# Fitting a minibinder to a PDZ domain

Our target is a PDZ domain-containing protein from Filarioidea, the filarial worms, and the sequence here may cover just one domain. PDZ domains typically hold a partner's C-terminal tail in a groove between a strand and a helix. Our site takes in such a groove, along with the sheet and loops beside it.

Here is the target: MTNVPKPRLCRLRKRDPTEEFGFNLHAEKNRGHFVGAVDKNGIGERAGLQMGQRIVGVNGQLIYPSTAHKEVVSLIKKNPLRTELLVASEEIDQWYTENHMEYSFDRVDLYNFENGSSVYEAKQQFNCKFGHRTTETSRKIS

And here is our starting minibinder, 66 residues long: QNNNISVEEVIRLGDQARLDVWFDKEKGVWAVYMRPYGSKESYIISVTKEEAERVLRETGLEAPQI

The predicted pose of the binder on its target:
Amino acid sequence: MTNVPKPRLCRLRKRDPTEEFGFNLHAEKNRGHFVGAVDKNGIGERAGLQMGQRIVGVNGQLIYPSTAHKEVVSLIKKNPLRTELLVASEEIDQWYTENHMEYSFDRVDLYNFENGSSVYEAKQQFNCKFGHRTTETSRKIS
Amino acid sequence: QNNNISVEEVIRLGDQARLDVWFDKEKGVWAVYMRPYGSKESYIISVTKEEAERVLRETGLEAPQI
Repeated sequence: MTNVPKPRLCRLRKRDPTEEFGFNLHAEKNRGHFVGAVDKNGIGERAGLQMGQRIVGVNGQLIYPSTAHKEVVSLIKKNPLRTELLVASEEIDQWYTENHMEYSFDRVDLYNFENGSSVYEAKQQFNCKFGHRTTETSRKIS
Repeated sequence: QNNNISVEEVIRLGDQARLDVWFDKEKGVWAVYMRPYGSKESYIISVTKEEAERVLRETGLEAPQI
């Protein structure tokens, strides 16, 4: 049995309500809600958003293809300074669909962009190399 | 190859493709993304503001910047 793949939990935070989170939000009929273009070096990119990710949750609330687009926008903007997006790559979303699995905020890959870190995703891809026995305090940014 | 799709093609394929329209701040131009559903090929072209507005209007794409 393979491990259940986890959607990515992206925590977007502004320092100032006049900033933008830095991504386009699409509704695709009968397919759901998706991350579109992501501003280079913007809040969304640093939080782990990538074009083509399906938004499957906002601030602890699951989002379905039937959820109105205006409702999704409203949920994301509810707090002017922060939002949490649960996003699934096309590959992960296909897995959940094929396996009839429901998304949950209890099974997530928490993305941490402190100092530009994408360490979790990179570690997941390279865990079988030498093991990831870290030197003390070394947090690599890729 | 340059401009392997046109704004007319994007509009014609509208509801049969994943679309996006945005202003590319780094290049200072508008851009259009298109990937026909079921295809692994995607296209990005630079467009004028008027062309970007036309794509949005004629396809009905709702892609608010957040």

Every structure and outcome we discuss is computed, and none has been checked by experiment.

The binder begins with its fourth strand, the tail, in the groove. Its P64 makes backbone hydrogen bonds with target L25, and its terminal I66 does so with target F21, G22 and F23. Outside the groove, the binder's first two strands and nearby loops meet a surface that includes target N24, E28, A37 and M51.

Each variant is compared with the best design so far, which we call the baseline. Edits are always in the binder, and I will flag target residues as such.

## The tail and the first strand

We begin with R18Y/I66V, which is predicted to destabilize the complex severely. In the baseline, R18 on the first strand lies against target F34 and forms a salt bridge with target E28, while I66 nestles among target F21, F23 and L25. Tyrosine removes a charge and valine shortens the hydrophobic anchor. The variant has no reliable placement, so either could be responsible.

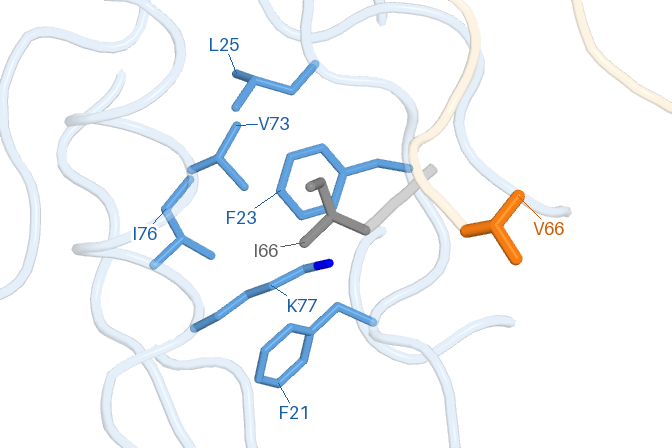
I66V laid onto the baseline pose, with the old side chain gray, the new one orange, and target residues including F21, F23 and L25 blue. In every panel, a dashed line is a polar contact in that particular model; some don't hold up in repeat predictions, and the text doesn't count them.

With D20E/V21D, predicted binding is greatly reduced. On the first strand, D20 hydrogen-bonds to target N24 and the backbone of target A37, and the backbone of V21 also bonds to target N24. The new contacts are uncertain, but glutamate may overreach those partners, and a second acid next door may add repulsion.

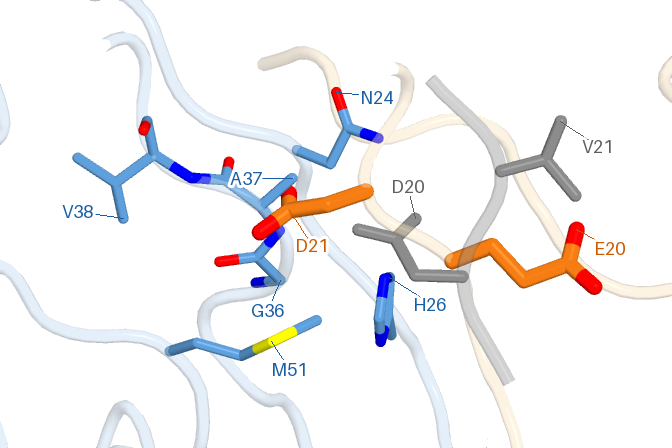
D20E/V21D superimposed on the baseline pose, near target N24, G36 and A37.

Next, D20L/R35K/E62Y is predicted to bind worse. Leucine cannot make the side-chain hydrogen bonds of D20. Lysine keeps the charge of second-strand R35 but may not reproduce its salt bridge to target E90, and tyrosine adds bulk where the tail's E62 only grazes the groove. Without a dependable pose, these remain possibilities.

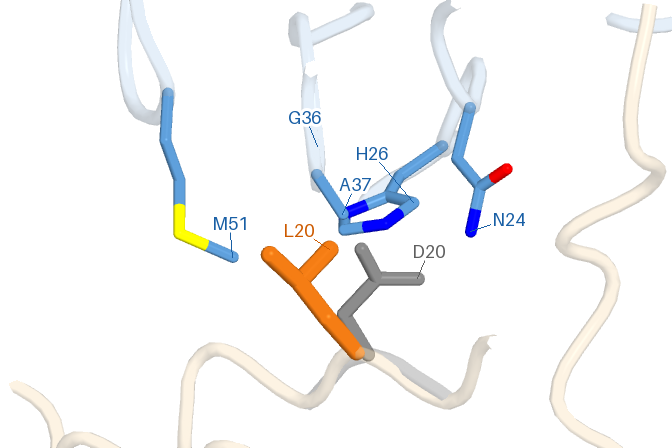
D20L laid onto the baseline pose, with target N24, A37 and M51.

For Y37L/E62K/A63Q, the modelled interface deteriorates sharply. The loop residue Y37 rests against target E28 and R31 and hydrogen-bonds to that glutamate, which a leucine side chain cannot do. In the tail, position 62 reverses charge, and the small A63, beside target H26, grows longer. No clear binding arrangement emerges to separate these effects.

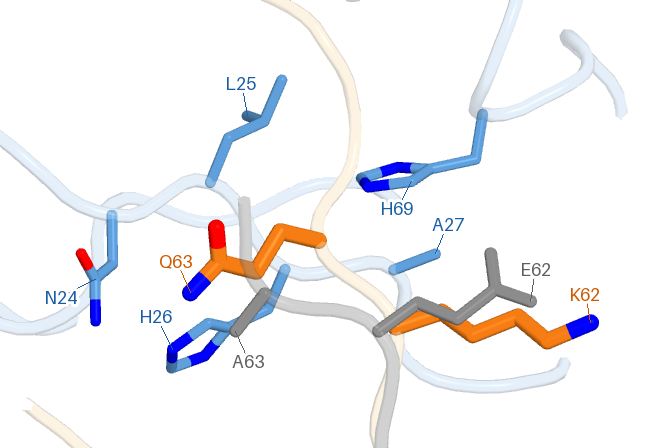
A63Q and E62K on the baseline pose, beside target H26, A27 and H69.

R18A/L19Y/I66F is predicted to be very damaging. Alanine gives up the salt bridge to target E28, tyrosine enlarges a first-strand residue that only brushes target H26, and phenylalanine puts a rigid ring at the terminus. Crowding in the pocket is plausible, though the pose is too uncertain to show it.

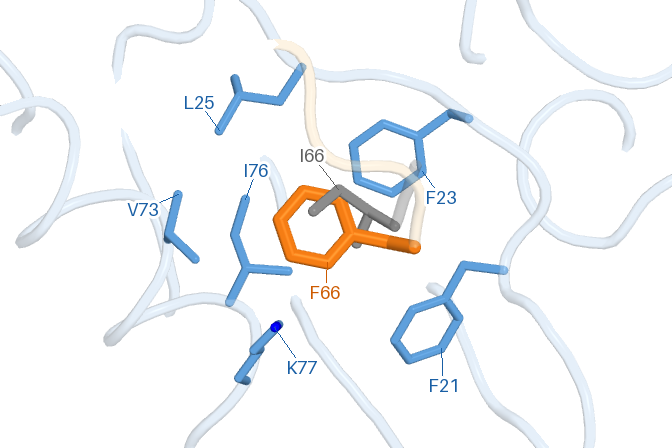
I66F with target F21, F23, L25 and V73.

R18Q/Y37F/E62K is predicted to bind far worse. Notice that two edits concern the same partner, target E28: glutamine lacks the charge of R18, and phenylalanine lacks the hydroxyl of Y37. That acid may be left poorly satisfied, but we have no trustworthy structure, and the charge reversal in the tail could also contribute.

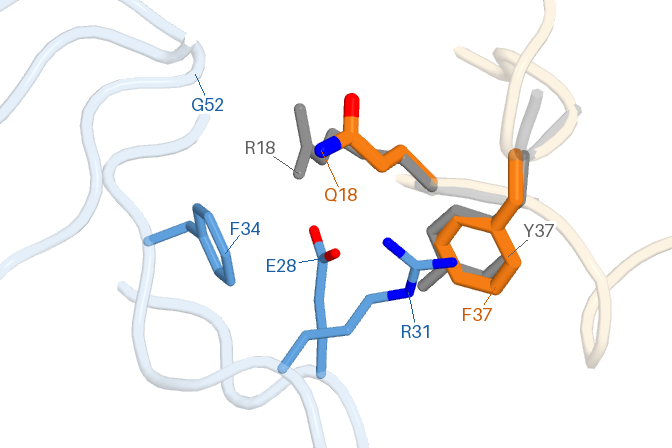
R18Q and Y37F overlaid on the baseline pose, around target E28, R31 and F34.

With L19W/D20V/I66V, predicted binding is reduced. W19 makes only glancing contact. V20 sits against target H26, G36, A37 and M51 without the aspartate's hydrogen bonds, while V66 touches target F23 and K77 and loses the backbone bond to target G22. The binder shifts, gaining hydrogen bonds from R18 to target G52 and from Q65 to target N24, but losing the V21 bond to target N24 and the K25 salt bridge to target D39. Nonpolar contact seems a poor exchange for the original polar network.

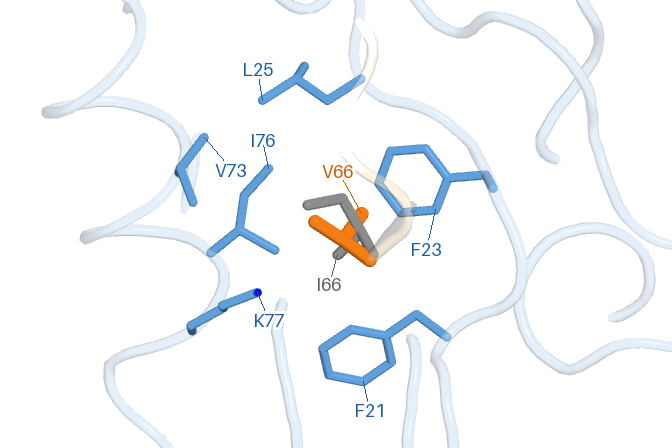
I66V among target F21, F23, L25 and K77.

L19I/I66V leaves predicted binding essentially unchanged. I19 skims target H26 just as leucine does. V66 keeps backbone bonds to target F21 and F23 and leans on target F23 and K77. Valine therefore looks tolerable, which points toward R18Y and L19W/D20V as the trouble in the earlier valine variants. The starting design remains our baseline.

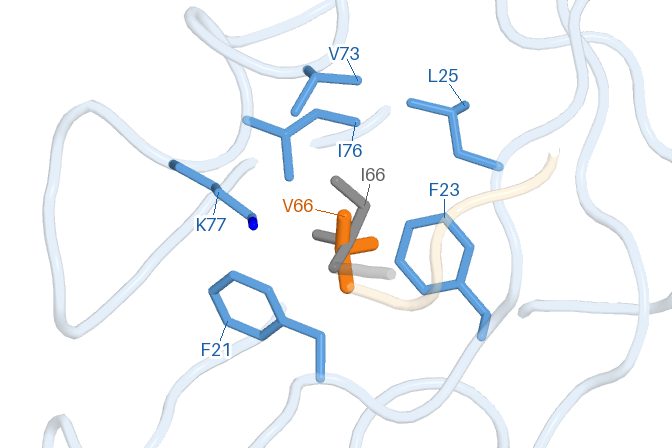
I66V and the surrounding target residues, including F23, I76 and K77.

## The loops and the edges of the groove

V21I/E26Q/A63L is predicted to destabilize the complex greatly. V21 bonds to target N24 through its backbone, which isoleucine could in principle preserve. The loop residue E26 loses its negative charge beside target K40, and leucine may be too bulky beside target H26. The variant cannot be placed with confidence, so the cause stays open.

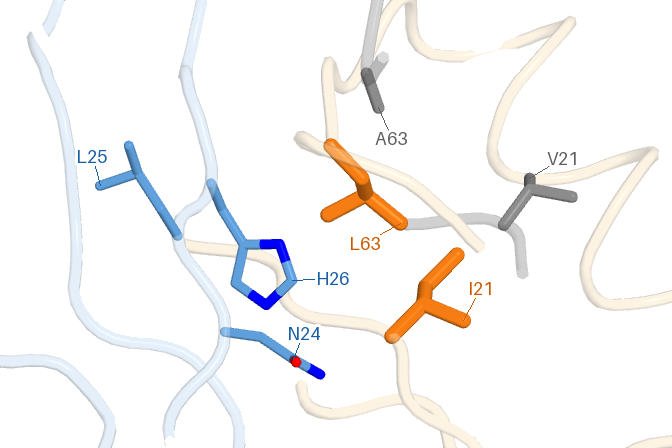
A63L and V21I near target N24, L25 and H26.

For E26D/E62M, the modelled interface deteriorates. Aspartate shortens the reach toward target K40, and methionine removes a charge near target H69. E62 makes only light contact in the baseline, and no settled pose emerges, so the contacts do little to explain this loss.

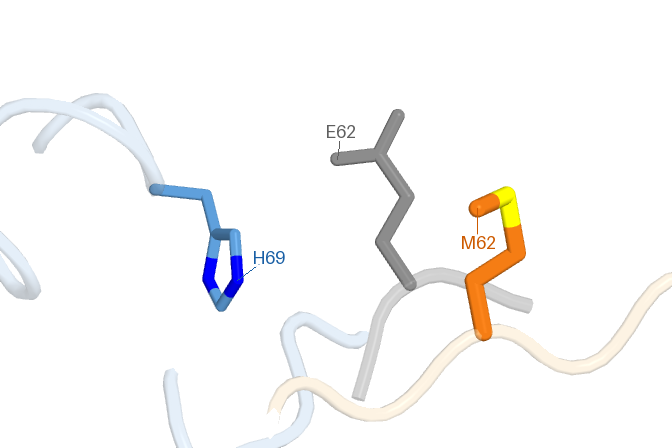
E62M beside target H69.

R18Q/R35Q is predicted to be highly damaging. These arginines, on the first and second strands, form salt bridges with target E28 and E90, respectively. Glutamine is polar but neutral. Although the new geometry is unresolved, a natural inference is that this acidic surface needs positive charge opposite it.

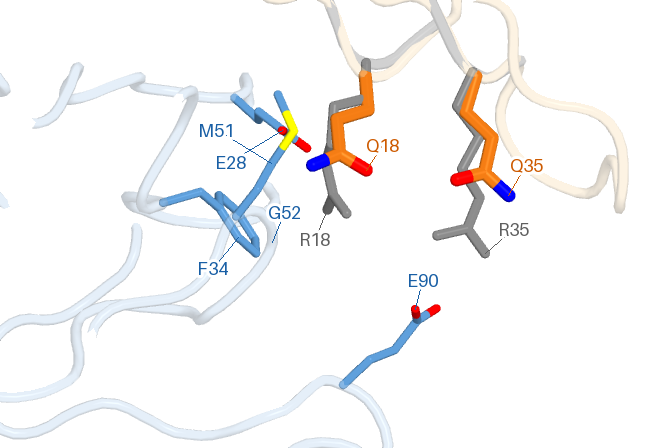
R18Q/R35Q placed on the baseline pose, with target E28, F34 and E90.

With R18V/A63Y/I66R, predicted binding falls steeply. Valine cannot pair with target E28, tyrosine adds a large ring beside target H26, and arginine brings charge to a position that occupies a hydrophobic pocket in the baseline. Any of these could explain why no convincing pose is found.

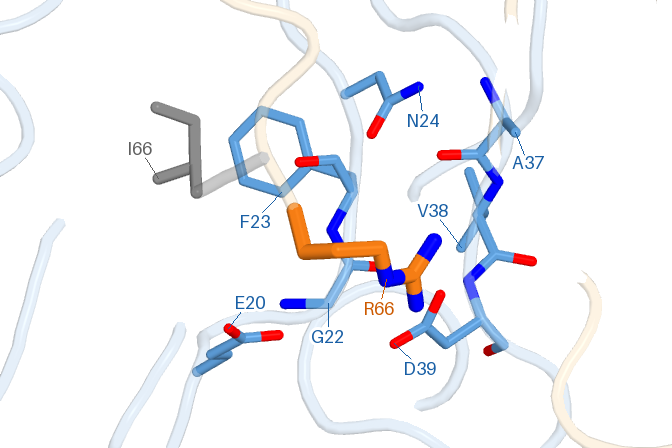
I66R laid onto the baseline pose, with target E20, G22, F23 and D39.

W22F/K25E/E26S is predicted to bind worse. On the first strand, F22 still meets target A37, as tryptophan does. The loop, however, lets go: E25 loses the salt bridge to target D39, and S26 no longer reaches target K40. The binder shifts, and Y37 loses its hydrogen bond to target E28. Lost charge complementarity in the loop is a likely contributor.

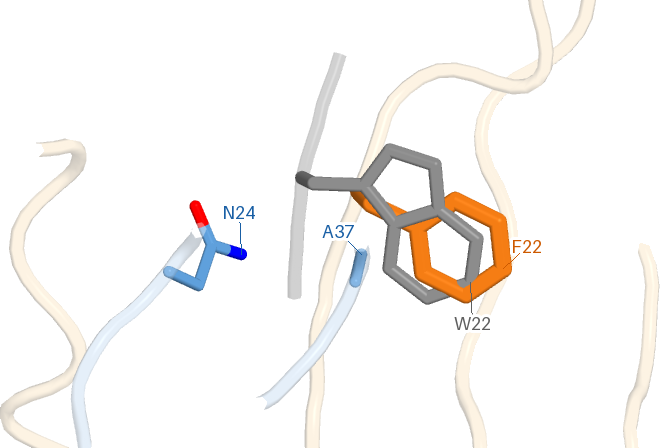
W22F next to target N24 and A37.

## The groove and the neighbouring sheet

W22Y/P64S is predicted to stabilize the complex substantially. Y22 preserves the ring's contact with target A37. In the tail, S64 keeps the backbone pairing with target L25 and adds a hydrogen bond to H69 on the target's helix. Elsewhere, D20, K25 and L61 settle against target G36, D39 and H26, respectively.

Why might this help? Serine offers a hydroxyl and a backbone NH, both absent from proline, and it may fit an extended strand more easily. Still, the edits arrive together, so neither can claim the gain alone. We carry both into the new baseline.

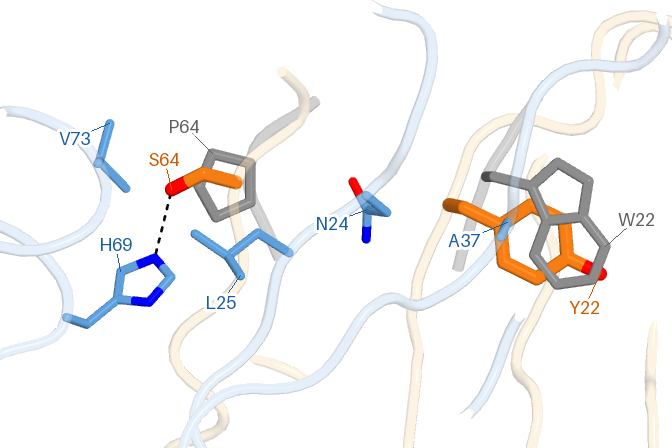
W22Y/P64S with target L25, A37, H69 and V73.

On that baseline, V10I/I44F/I66V is predicted to be advantageous. Position 10, in the binder's helix, has no lasting target contact before or after, while F44 on the third strand gains a faint contact with target M51. V66 retains the backbone bonds to target F21, G22 and F23. It stays against target F23 and L25, trading close contact with target F21 and V73 for target K77. These small differences do not clearly explain the improvement. All three edits join the baseline.

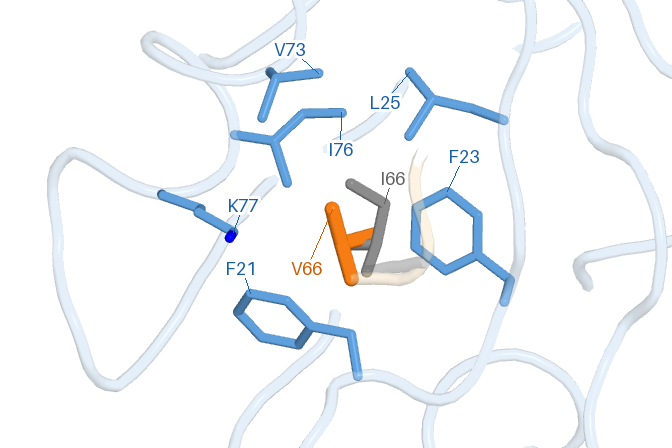
I66V shown with target F21, F23, L25, V73 and K77.

With K25N/Y33N/A63D, the modelled interface deteriorates badly. K25 now forms salt bridges with target E20 and D39, which neutral asparagine cannot maintain. Y33N removes a second-strand ring that covers target M51, and A63D introduces charge at the rim of the groove. Each is a plausible cost, but there is no reliable pose to tell us more.

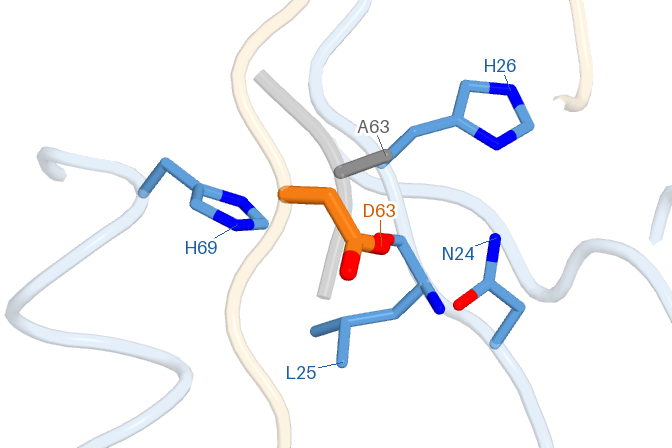
A63D superimposed on the baseline pose, near target N24, L25, H26 and H69.

E62D/S64R/Q65I is predicted to bind much worse. In the baseline, E62 pairs its backbone with target A27; D62 loses that pairing and bonds to target H69 instead. R64 keeps its backbone pairing with target L25 and reaches target V73, but gives up serine's bond to target H69. I65 makes only slight contact, losing the hydrogen bonds of Q65 to target F23 and N24. The tail appears to have lost much of its polar fit.

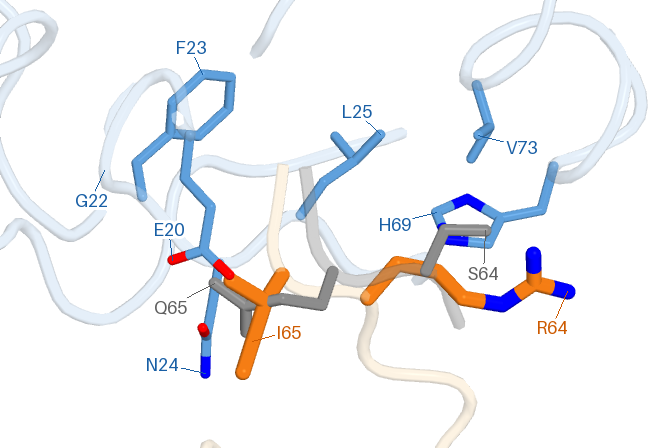
S64R and Q65I alongside target F23, N24, L25, H69 and V73.

## The whole interface

The best design overall is the starting sequence with V10I/W22Y/I44F/P64S/I66V. Its interface is modelled with confidence, and it is predicted to bind far better than the start.

Here is its sequence: QNNNISVEEIIRLGDQARLDVYFDKEKGVWAVYMRPYGSKESYFISVTKEEAERVLRETGLEASQV

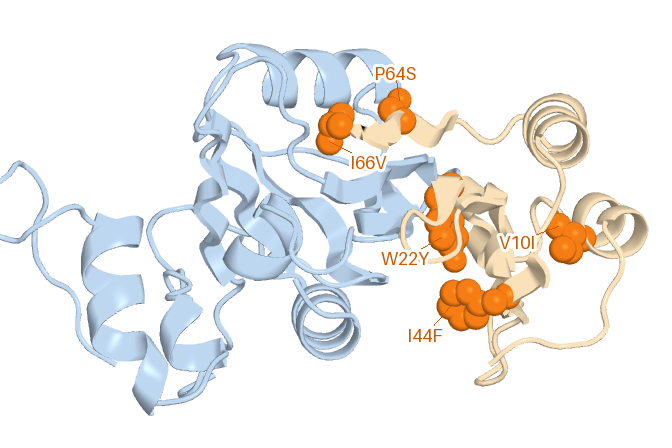
The final complex, with the target pale blue, the binder pale orange, and side chains that differ from the start as orange spheres.

So what does this target want? In the groove, the predictions favor an extended tail whose backbone pairs with the target at binder positions 62, 64 and 66. They favor a compact hydrophobic terminus, valine or isoleucine, facing target F23 and L25. The best tail also has a small alanine at 63, serine at 64 bonding to target H69, and glutamine at 65.

Beside the groove, they favor matched charges: R18 and R35 for target E28 and E90, K25 for target E20 and D39, and E26 for target K40. The short acid D20 supplies hydrogen bonds to target N24 and A37. Tyrosines at 22, 33 and 37 cover target A37, M51 and E28, respectively.

The predictions argue against neutralizing those arginines, replacing D20, enlarging position 63, or putting an aromatic or charged side chain at 66. Every variant combines edits, so treat these as patterns across designs, with the cost of each single edit still uncertain.